Biochemist: The site on the iron-sulfur cluster assembly protein CyaY is mostly beta strand, with greasy side chains lying among polar ones. How can a nanobody cover the former without leaving the latter short of hydrogen bonds?

The target sequence is: MTETEFLALVDQVLDSIESQADDWAAGLDVDIEATRSGNVLTLVFEDGTQVVVNVQAAMQELWVAARSGGFHYRYDGQHWNDTRGGPRLPDALSQICSEAAGVPVSVRL

The starting nanobody is: QVQLQESGGGLVQAGGSLRLSCTTSGFTSSIKTLSWFRQAPGEEREFVGAILVDIGVADYADSVKGRFTISRDNAKNTFYLQMNSLKTEDTAVYYCAKSSIPVQRPPDSQIDYWGQGTQVTVSS

A model of the two together, with the target as the first chain:
Amino acid sequence: MTETEFLALVDQVLDSIESQADDWAAGLDVDIEATRSGNVLTLVFEDGTQVVVNVQAAMQELWVAARSGGFHYRYDGQHWNDTRGGPRLPDALSQICSEAAGVPVSVRL
Amino acid sequence: QVQLQESGGGLVQAGGSLRLSCTTSGFTSSIKTLSWFRQAPGEEREFVGAILVDIGVADYADSVKGRFTISRDNAKNTFYLQMNSLKTEDTAVYYCAKSSIPVQRPPDSQIDYWGQGTQVTVSS
């Protein structure tokens, strides 16, 4: 995948996550603020807990930093796979964000 | 205007421990990522680890994971790299580096400021 194609892909992924977080805030009456600065998306939850999704263009990866740790994801043409064999990005973000929000939420990509 | 100063380097035997300090000055609350890099003679600078300051989570290179720990003092102006179970391959000049973007493994281009470096030498 070229760098240009990768950056276009992750731009859409970050937009999607941001839009879904905005939907949770509106629909579930949870206090979530999503802020995007270029290749970095930050979600701030009611208790001040943060989840950061950032683009690692040189590695062609998306990285997630959360209270539970740092996680790295690589696209295979269909899925964002954890480089260390954990759950895929949508499932991992769903779990991370549900724990941070205190209610079940889902991330779909 | 902004300075990072490493200290605590030196000579240590393999299997030993050493704690590096990175003292920050001229900074406000703008540090989002504090990173450690190292450079052995004739090699490119390599990532060692970073801490995302607001979250408090750290990530490490596989070669040091489980042996190295990044922490911060209560005054929040000094960061530490605790290096345990040192190996001869850990011999390098160690640099701390600051980014205003919360990135776990910042490339050189995303580093705002570099320290001067401190030599760590691990003898067998």

Structural biologist: Every structure and binding effect we discuss is a computational prediction, not a measurement. Numbering runs sequentially along each chain, without any antibody scheme.

Biochemist: Does tyrosine in place of Ile55 in CDR2, with phenylalanine in place of Gln104 in CDR3, strengthen the nanobody's hold?

Structural biologist: No, predicted binding stays about as poor as before. Neither the starting design nor this candidate settles convincingly on the target, so there are no reliable contacts to compare. Both mutations are dropped.

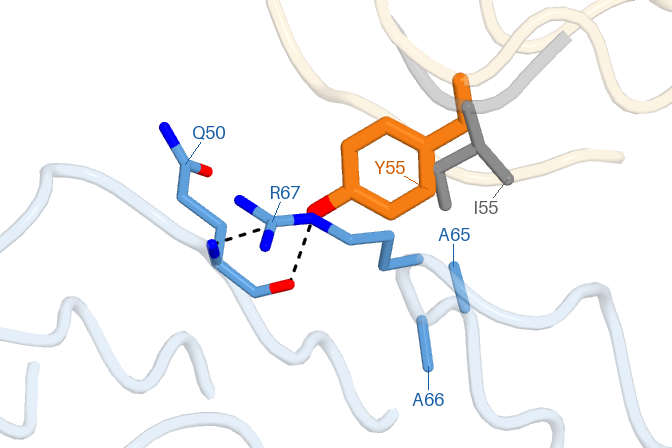
Tyrosine (orange) in place of Ile55 (gray), with target residues Gln50, Ala65, Ala66 and Arg67 in blue. Each close-up shows one of several predicted models, with close polar atoms joined by dashes; the discussion ignores those that don't recur across predictions.

Biochemist: How would you characterise glutamine in place of Val103, in CDR3?

Structural biologist: Greatly improved predicted binding. The nanobody now takes up a definite position, with Gln103 resting against the target's Val40 and Asn54 and hydrogen bonding to the backbone of its Val55. Glutamine's longer reach and amide tip probably suit this mixed patch better than short, branched valine. This becomes the best design so far.

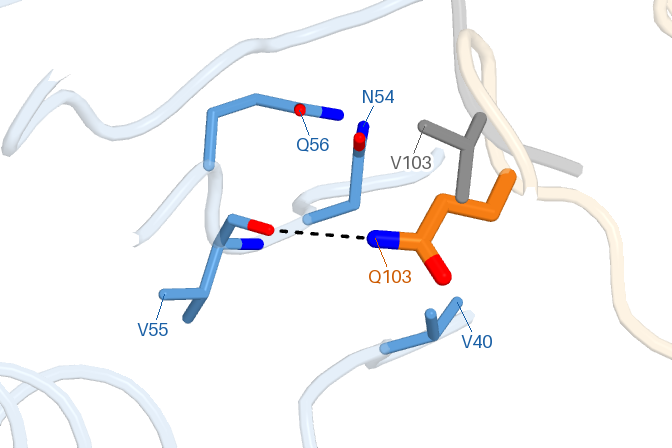
Glutamine in place of Val103, with target Val40, Asn54, Val55 and Gln56.

Biochemist: With serine in place of Gln103 and phenylalanine in place of Gln104, is binding diminished or enhanced?

Structural biologist: Sharply diminished in the prediction, with no dependable placement left. Serine probably cannot span Gln103's contacts. Gln104 lies against the target's Trp63 and Ala65 and hydrogen bonds to its Asn54, a bond phenylalanine's side chain cannot make. Either mutation could be responsible, and both glutamines stay.

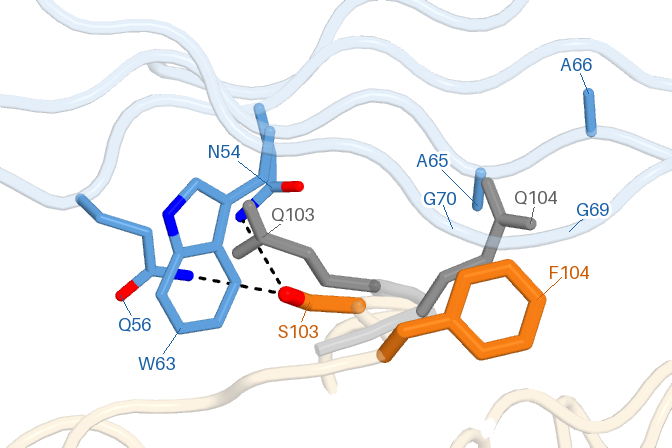
Serine and phenylalanine in place of Gln103 and Gln104, superimposed on the new pose, with target Asn54, Trp63 and Ala65.

Biochemist: For leucine in place of Ile55, plus alanine in place of Pro107 in CDR3, which way does binding move?

Structural biologist: Slightly downward, as modelled. Ile55 nestles among the target's Gln50, Val52, Ala65 and Ala66, whereas leucine keeps only Gln50 and Ala65. Its CDR2 neighbours also lose contacts, though CDR3 gains some. Neither residue at 107 touches the target consistently. The candidate is set aside.

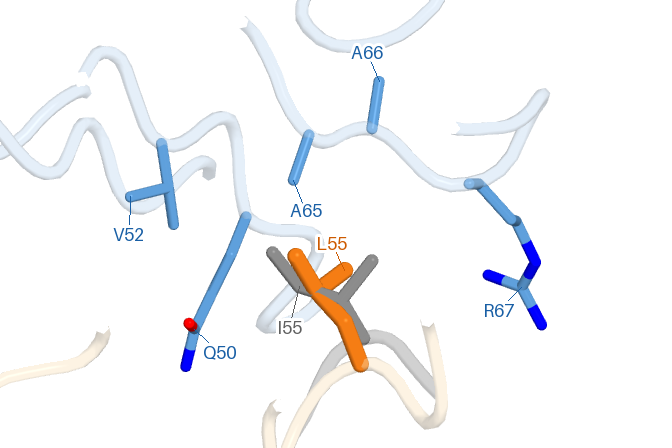
Leucine in place of Ile55, with target Gln50, Val52, Ala65 and Ala66.

Biochemist: With only leucine in place of Ile55, would you call the binder stronger or weaker?

Structural biologist: Slightly weaker, by prediction. Leucine misses the target's Val52, while the binder's Asp54 and Pro102 slip off target Gln50 and Val40 respectively. The binder's Arg105 gains contacts with target Gln56 and Met59, apparently without compensating. Since leucine and isoleucine are isomers, branching probably matters here. Ile55 stays.

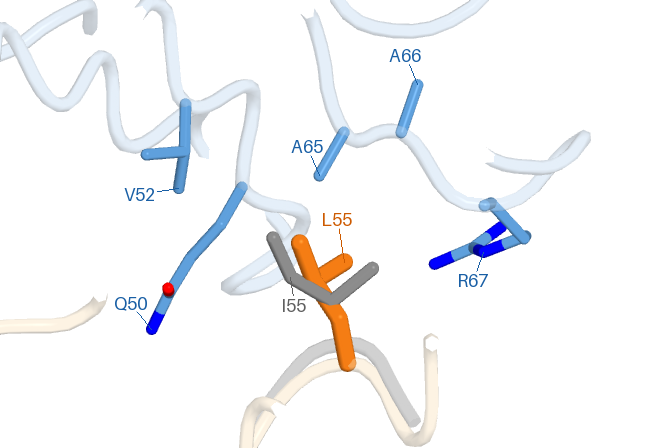
Leucine in place of Ile55, with target Gln50, Val52, Ala65, Ala66 and Arg67.

Biochemist: Does leucine in place of Pro102, in CDR3, strengthen the hold?

Structural biologist: Yes, it strengthens predicted binding. Proline touches the target's Val40 and Val52, and leucine only Val52, so local contacts don't explain the gain. Elsewhere, the binder's framework Phe47 meets target Trp63, its Val57 shifts from target Ala65 to Ala66, and its Asp59 from target Trp63 to Gly70. Removing proline's rigid ring may let the nanobody reseat. Leu102 joins Gln103 in the best design so far.

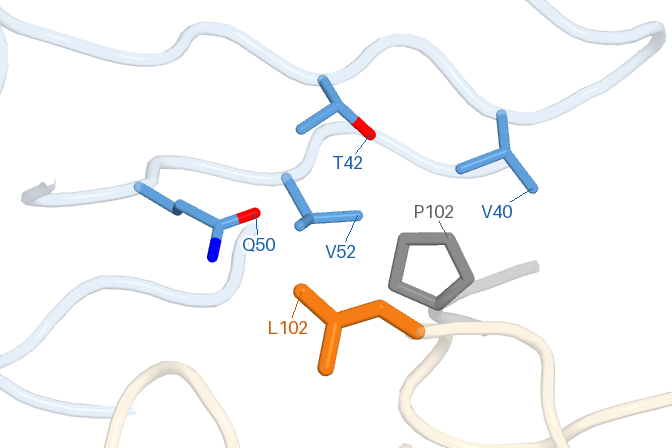
Leucine in place of Pro102, with target Val40, Thr42, Gln50 and Val52.

Biochemist: On that background, characterise leucine in place of Ile55.

Structural biologist: Severely impaired predicted binding. Isoleucine still fits against the same four target residues, but with leucine the whole placement becomes uncertain. A mutation that costs little alongside Pro102 costs much more alongside Leu102, perhaps because positions 55 and 102 both lean on the target's Val52. It is not kept.

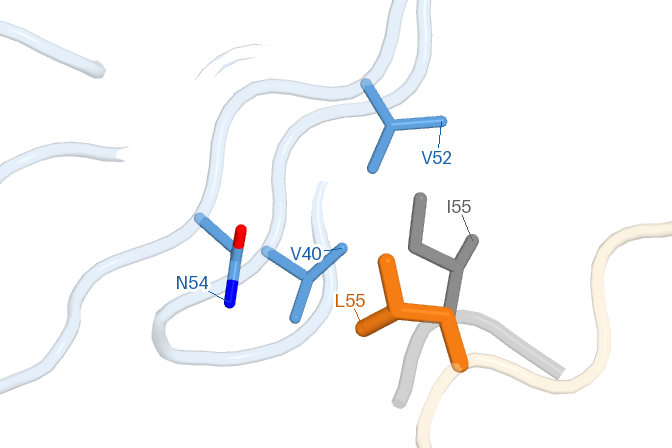
Leucine in place of Ile55, superimposed on the new pose, with target Val40, Val52 and Asn54.

Biochemist: Take tyrosine in place of Ile55, with isoleucine in place of Arg105 in CDR3. Is binding enhanced or diminished?

Structural biologist: Predicted binding is greatly diminished, and no clear docking remains. Tyrosine may be too bulky for Ile55's niche. Arg105 lies on the target's Trp63 and hydrogen bonds through its own backbone to target Gln56, which a beta-branched residue might disturb. The effects can't be separated, and neither mutation carries forward.

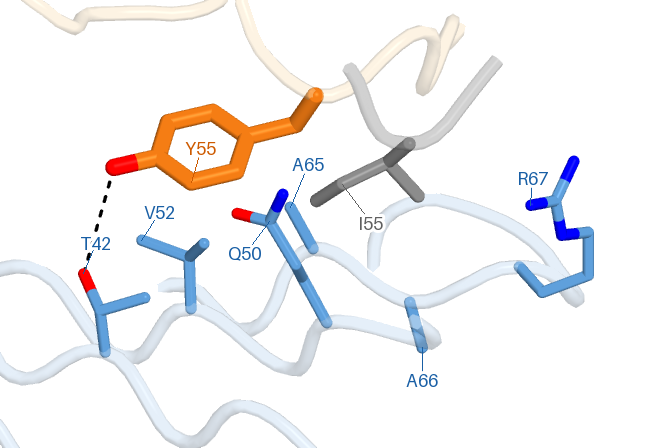
Tyrosine in place of Ile55, with target Gln50, Val52, Ala65 and Ala66.

Biochemist: In which direction does binding go with leucine in place of Ile55 and threonine in place of Ala58, both in CDR2?

Structural biologist: Steeply downward in the prediction, with no trustworthy arrangement. Ala58 only grazes the target's Gly70. Leu55 alone already causes a large loss, so this says little about threonine. Both are discarded.

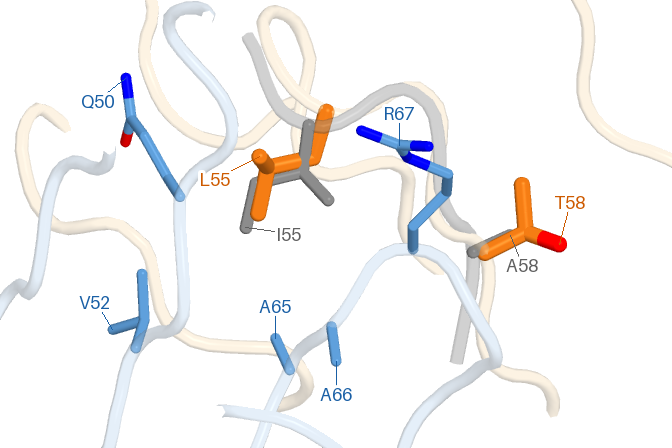
Leucine and threonine in place of Ile55 and Ala58, with target Gln50, Val52, Ala65 and Ala66.

Biochemist: Would valine in place of Gln103, restoring the starting residue, make a stronger or weaker binder?

Structural biologist: Much weaker, as computed, and without a settled position. In the best design so far, Gln103 touches the target's Val40 and Asn54 but lacks its earlier hydrogen bond, so that bond alone seems not to explain its value. Glutamine stays.

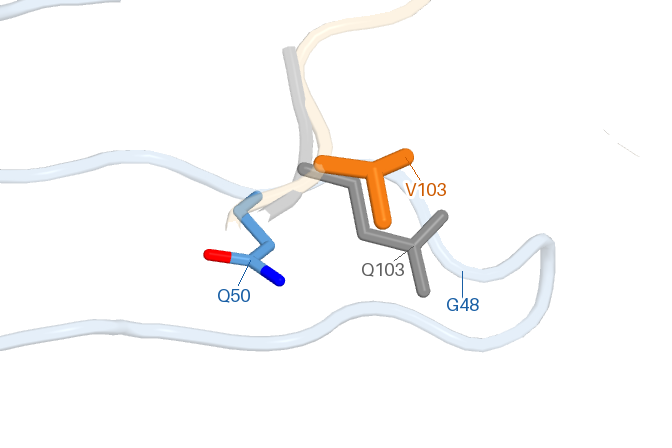
Valine in place of Gln103, superimposed on the new pose, with target Gly48 and Gln50.

Biochemist: Does tryptophan in place of Leu52, in CDR2, strengthen the hold?

Structural biologist: No, predicted binding gets far weaker. Leu52 just brushes the target's Ala65, and with tryptophan the docking is unreliable. A light contact need not mean spare room, and the indole may crowd the interface or its own loop. Leu52 remains.

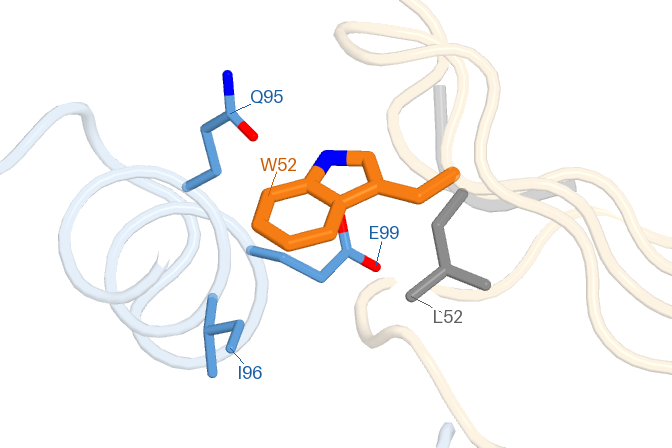
Tryptophan in place of Leu52, superimposed on the new pose, with target Gln95, Ile96 and Glu99.

Biochemist: Characterise serine in place of Asp54, in CDR2, together with leucine in place of Arg105.

Structural biologist: Improved predicted binding. Asp54 hardly reaches the target's Gln50, whereas serine hydrogen bonds to it. Leu105 keeps the backbone bond to target Gln56 and the contact with Trp63, and now also rests against Gln56, so arginine's charge seems dispensable. The binder's Gln103 loses touch with target Val40. Either mutation may supply the gain, and both enter the best design so far.

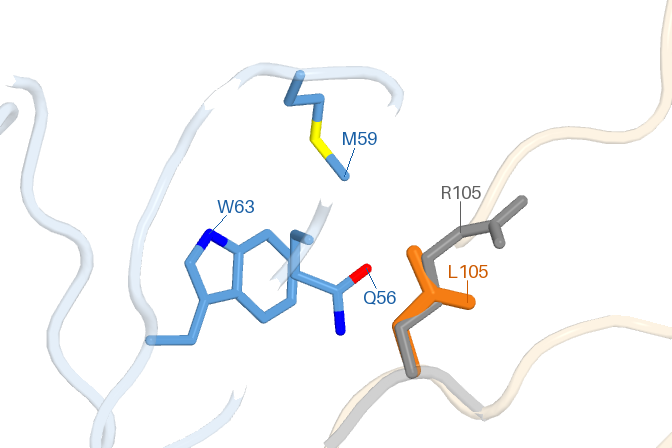
Leucine in place of Arg105, with target Gln56, Met59 and Trp63.

Biochemist: With asparagine in place of the binder's Ser54, is binding diminished or enhanced?

Structural biologist: Diminished, the prediction says. The hydrogen bond to the target's Gln50 fades to a glancing contact, although the binder's Gln103 recovers its contacts with target Val40 and Val55. Neutral asparagine misses the bond just as aspartate does, which suggests that size matters more than charge. Ser54 stays.

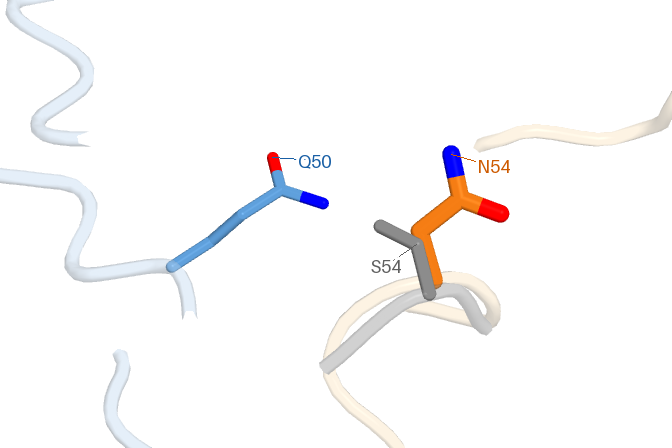
Asparagine in place of Ser54, with target Gln50.

Biochemist: Which way does binding move with alanine in place of Gln103 and isoleucine in place of Leu105?

Structural biologist: Far downward, as modelled, leaving no well-defined complex. Alanine is probably too short to match Gln103's contact with target Asn54, and isoleucine may upset Leu105's fit against target Gln56 and Trp63. Neither mutation is isolated, and neither is kept.

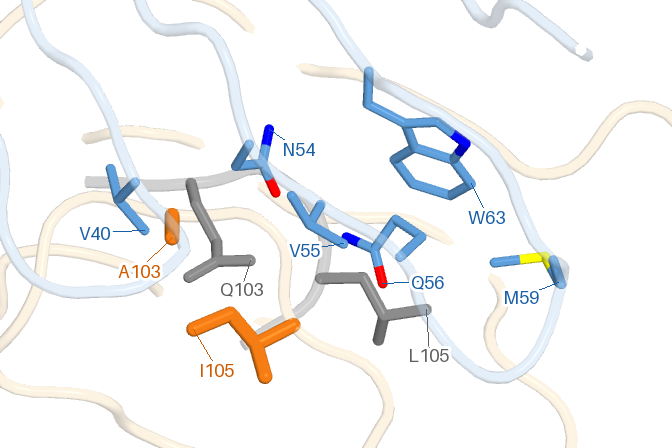
Alanine and isoleucine in place of Gln103 and Leu105, with target Asn54, Gln56 and Trp63.

Biochemist: Which design is best overall?

Structural biologist: The one carrying Ser54, Leu102, Gln103 and Leu105, which has a confidently modelled interface and far better predicted binding than the start.

Its sequence is: QVQLQESGGGLVQAGGSLRLSCTTSGFTSSIKTLSWFRQAPGEEREFVGAILVSIGVADYADSVKGRFTISRDNAKNTFYLQMNSLKTEDTAVYYCAKSSILQQLPPDSQIDYWGQGTQVTVSS

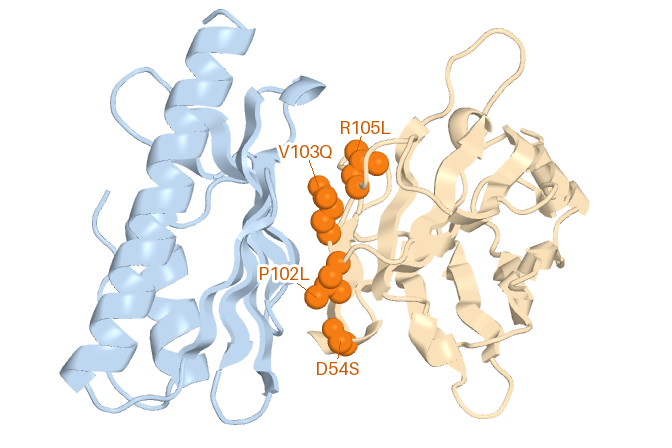
The final complex, with the target pale blue, the binder pale orange and side chains that differ from the start as orange spheres.

Biochemist: So what does this target want from a binder?

Structural biologist: The predictions favor a CDR3 with two amides flanked by aliphatic side chains. Leu102 covers target Val52, Gln103 meets target Asn54, and Leu105 lies on target Gln56 and Trp63. Gln104 hydrogen bonds to the target's Asn54 and Val64 backbone.

In CDR2, they favor a small hydroxyl at 54 for target Gln50, and isoleucine at 55 against target Gln50, Ala65 and Ala66. The binder's Asp59 and Asp62 form salt bridges with target Arg84, though no candidate tests them.

They disfavor leucine at 55, valine at 103, asparagine at 54 and tryptophan at 52. Aromatics at 55 or 104, tiny residues at 103 and isoleucine at 105 are also suspect, though only from paired mutations.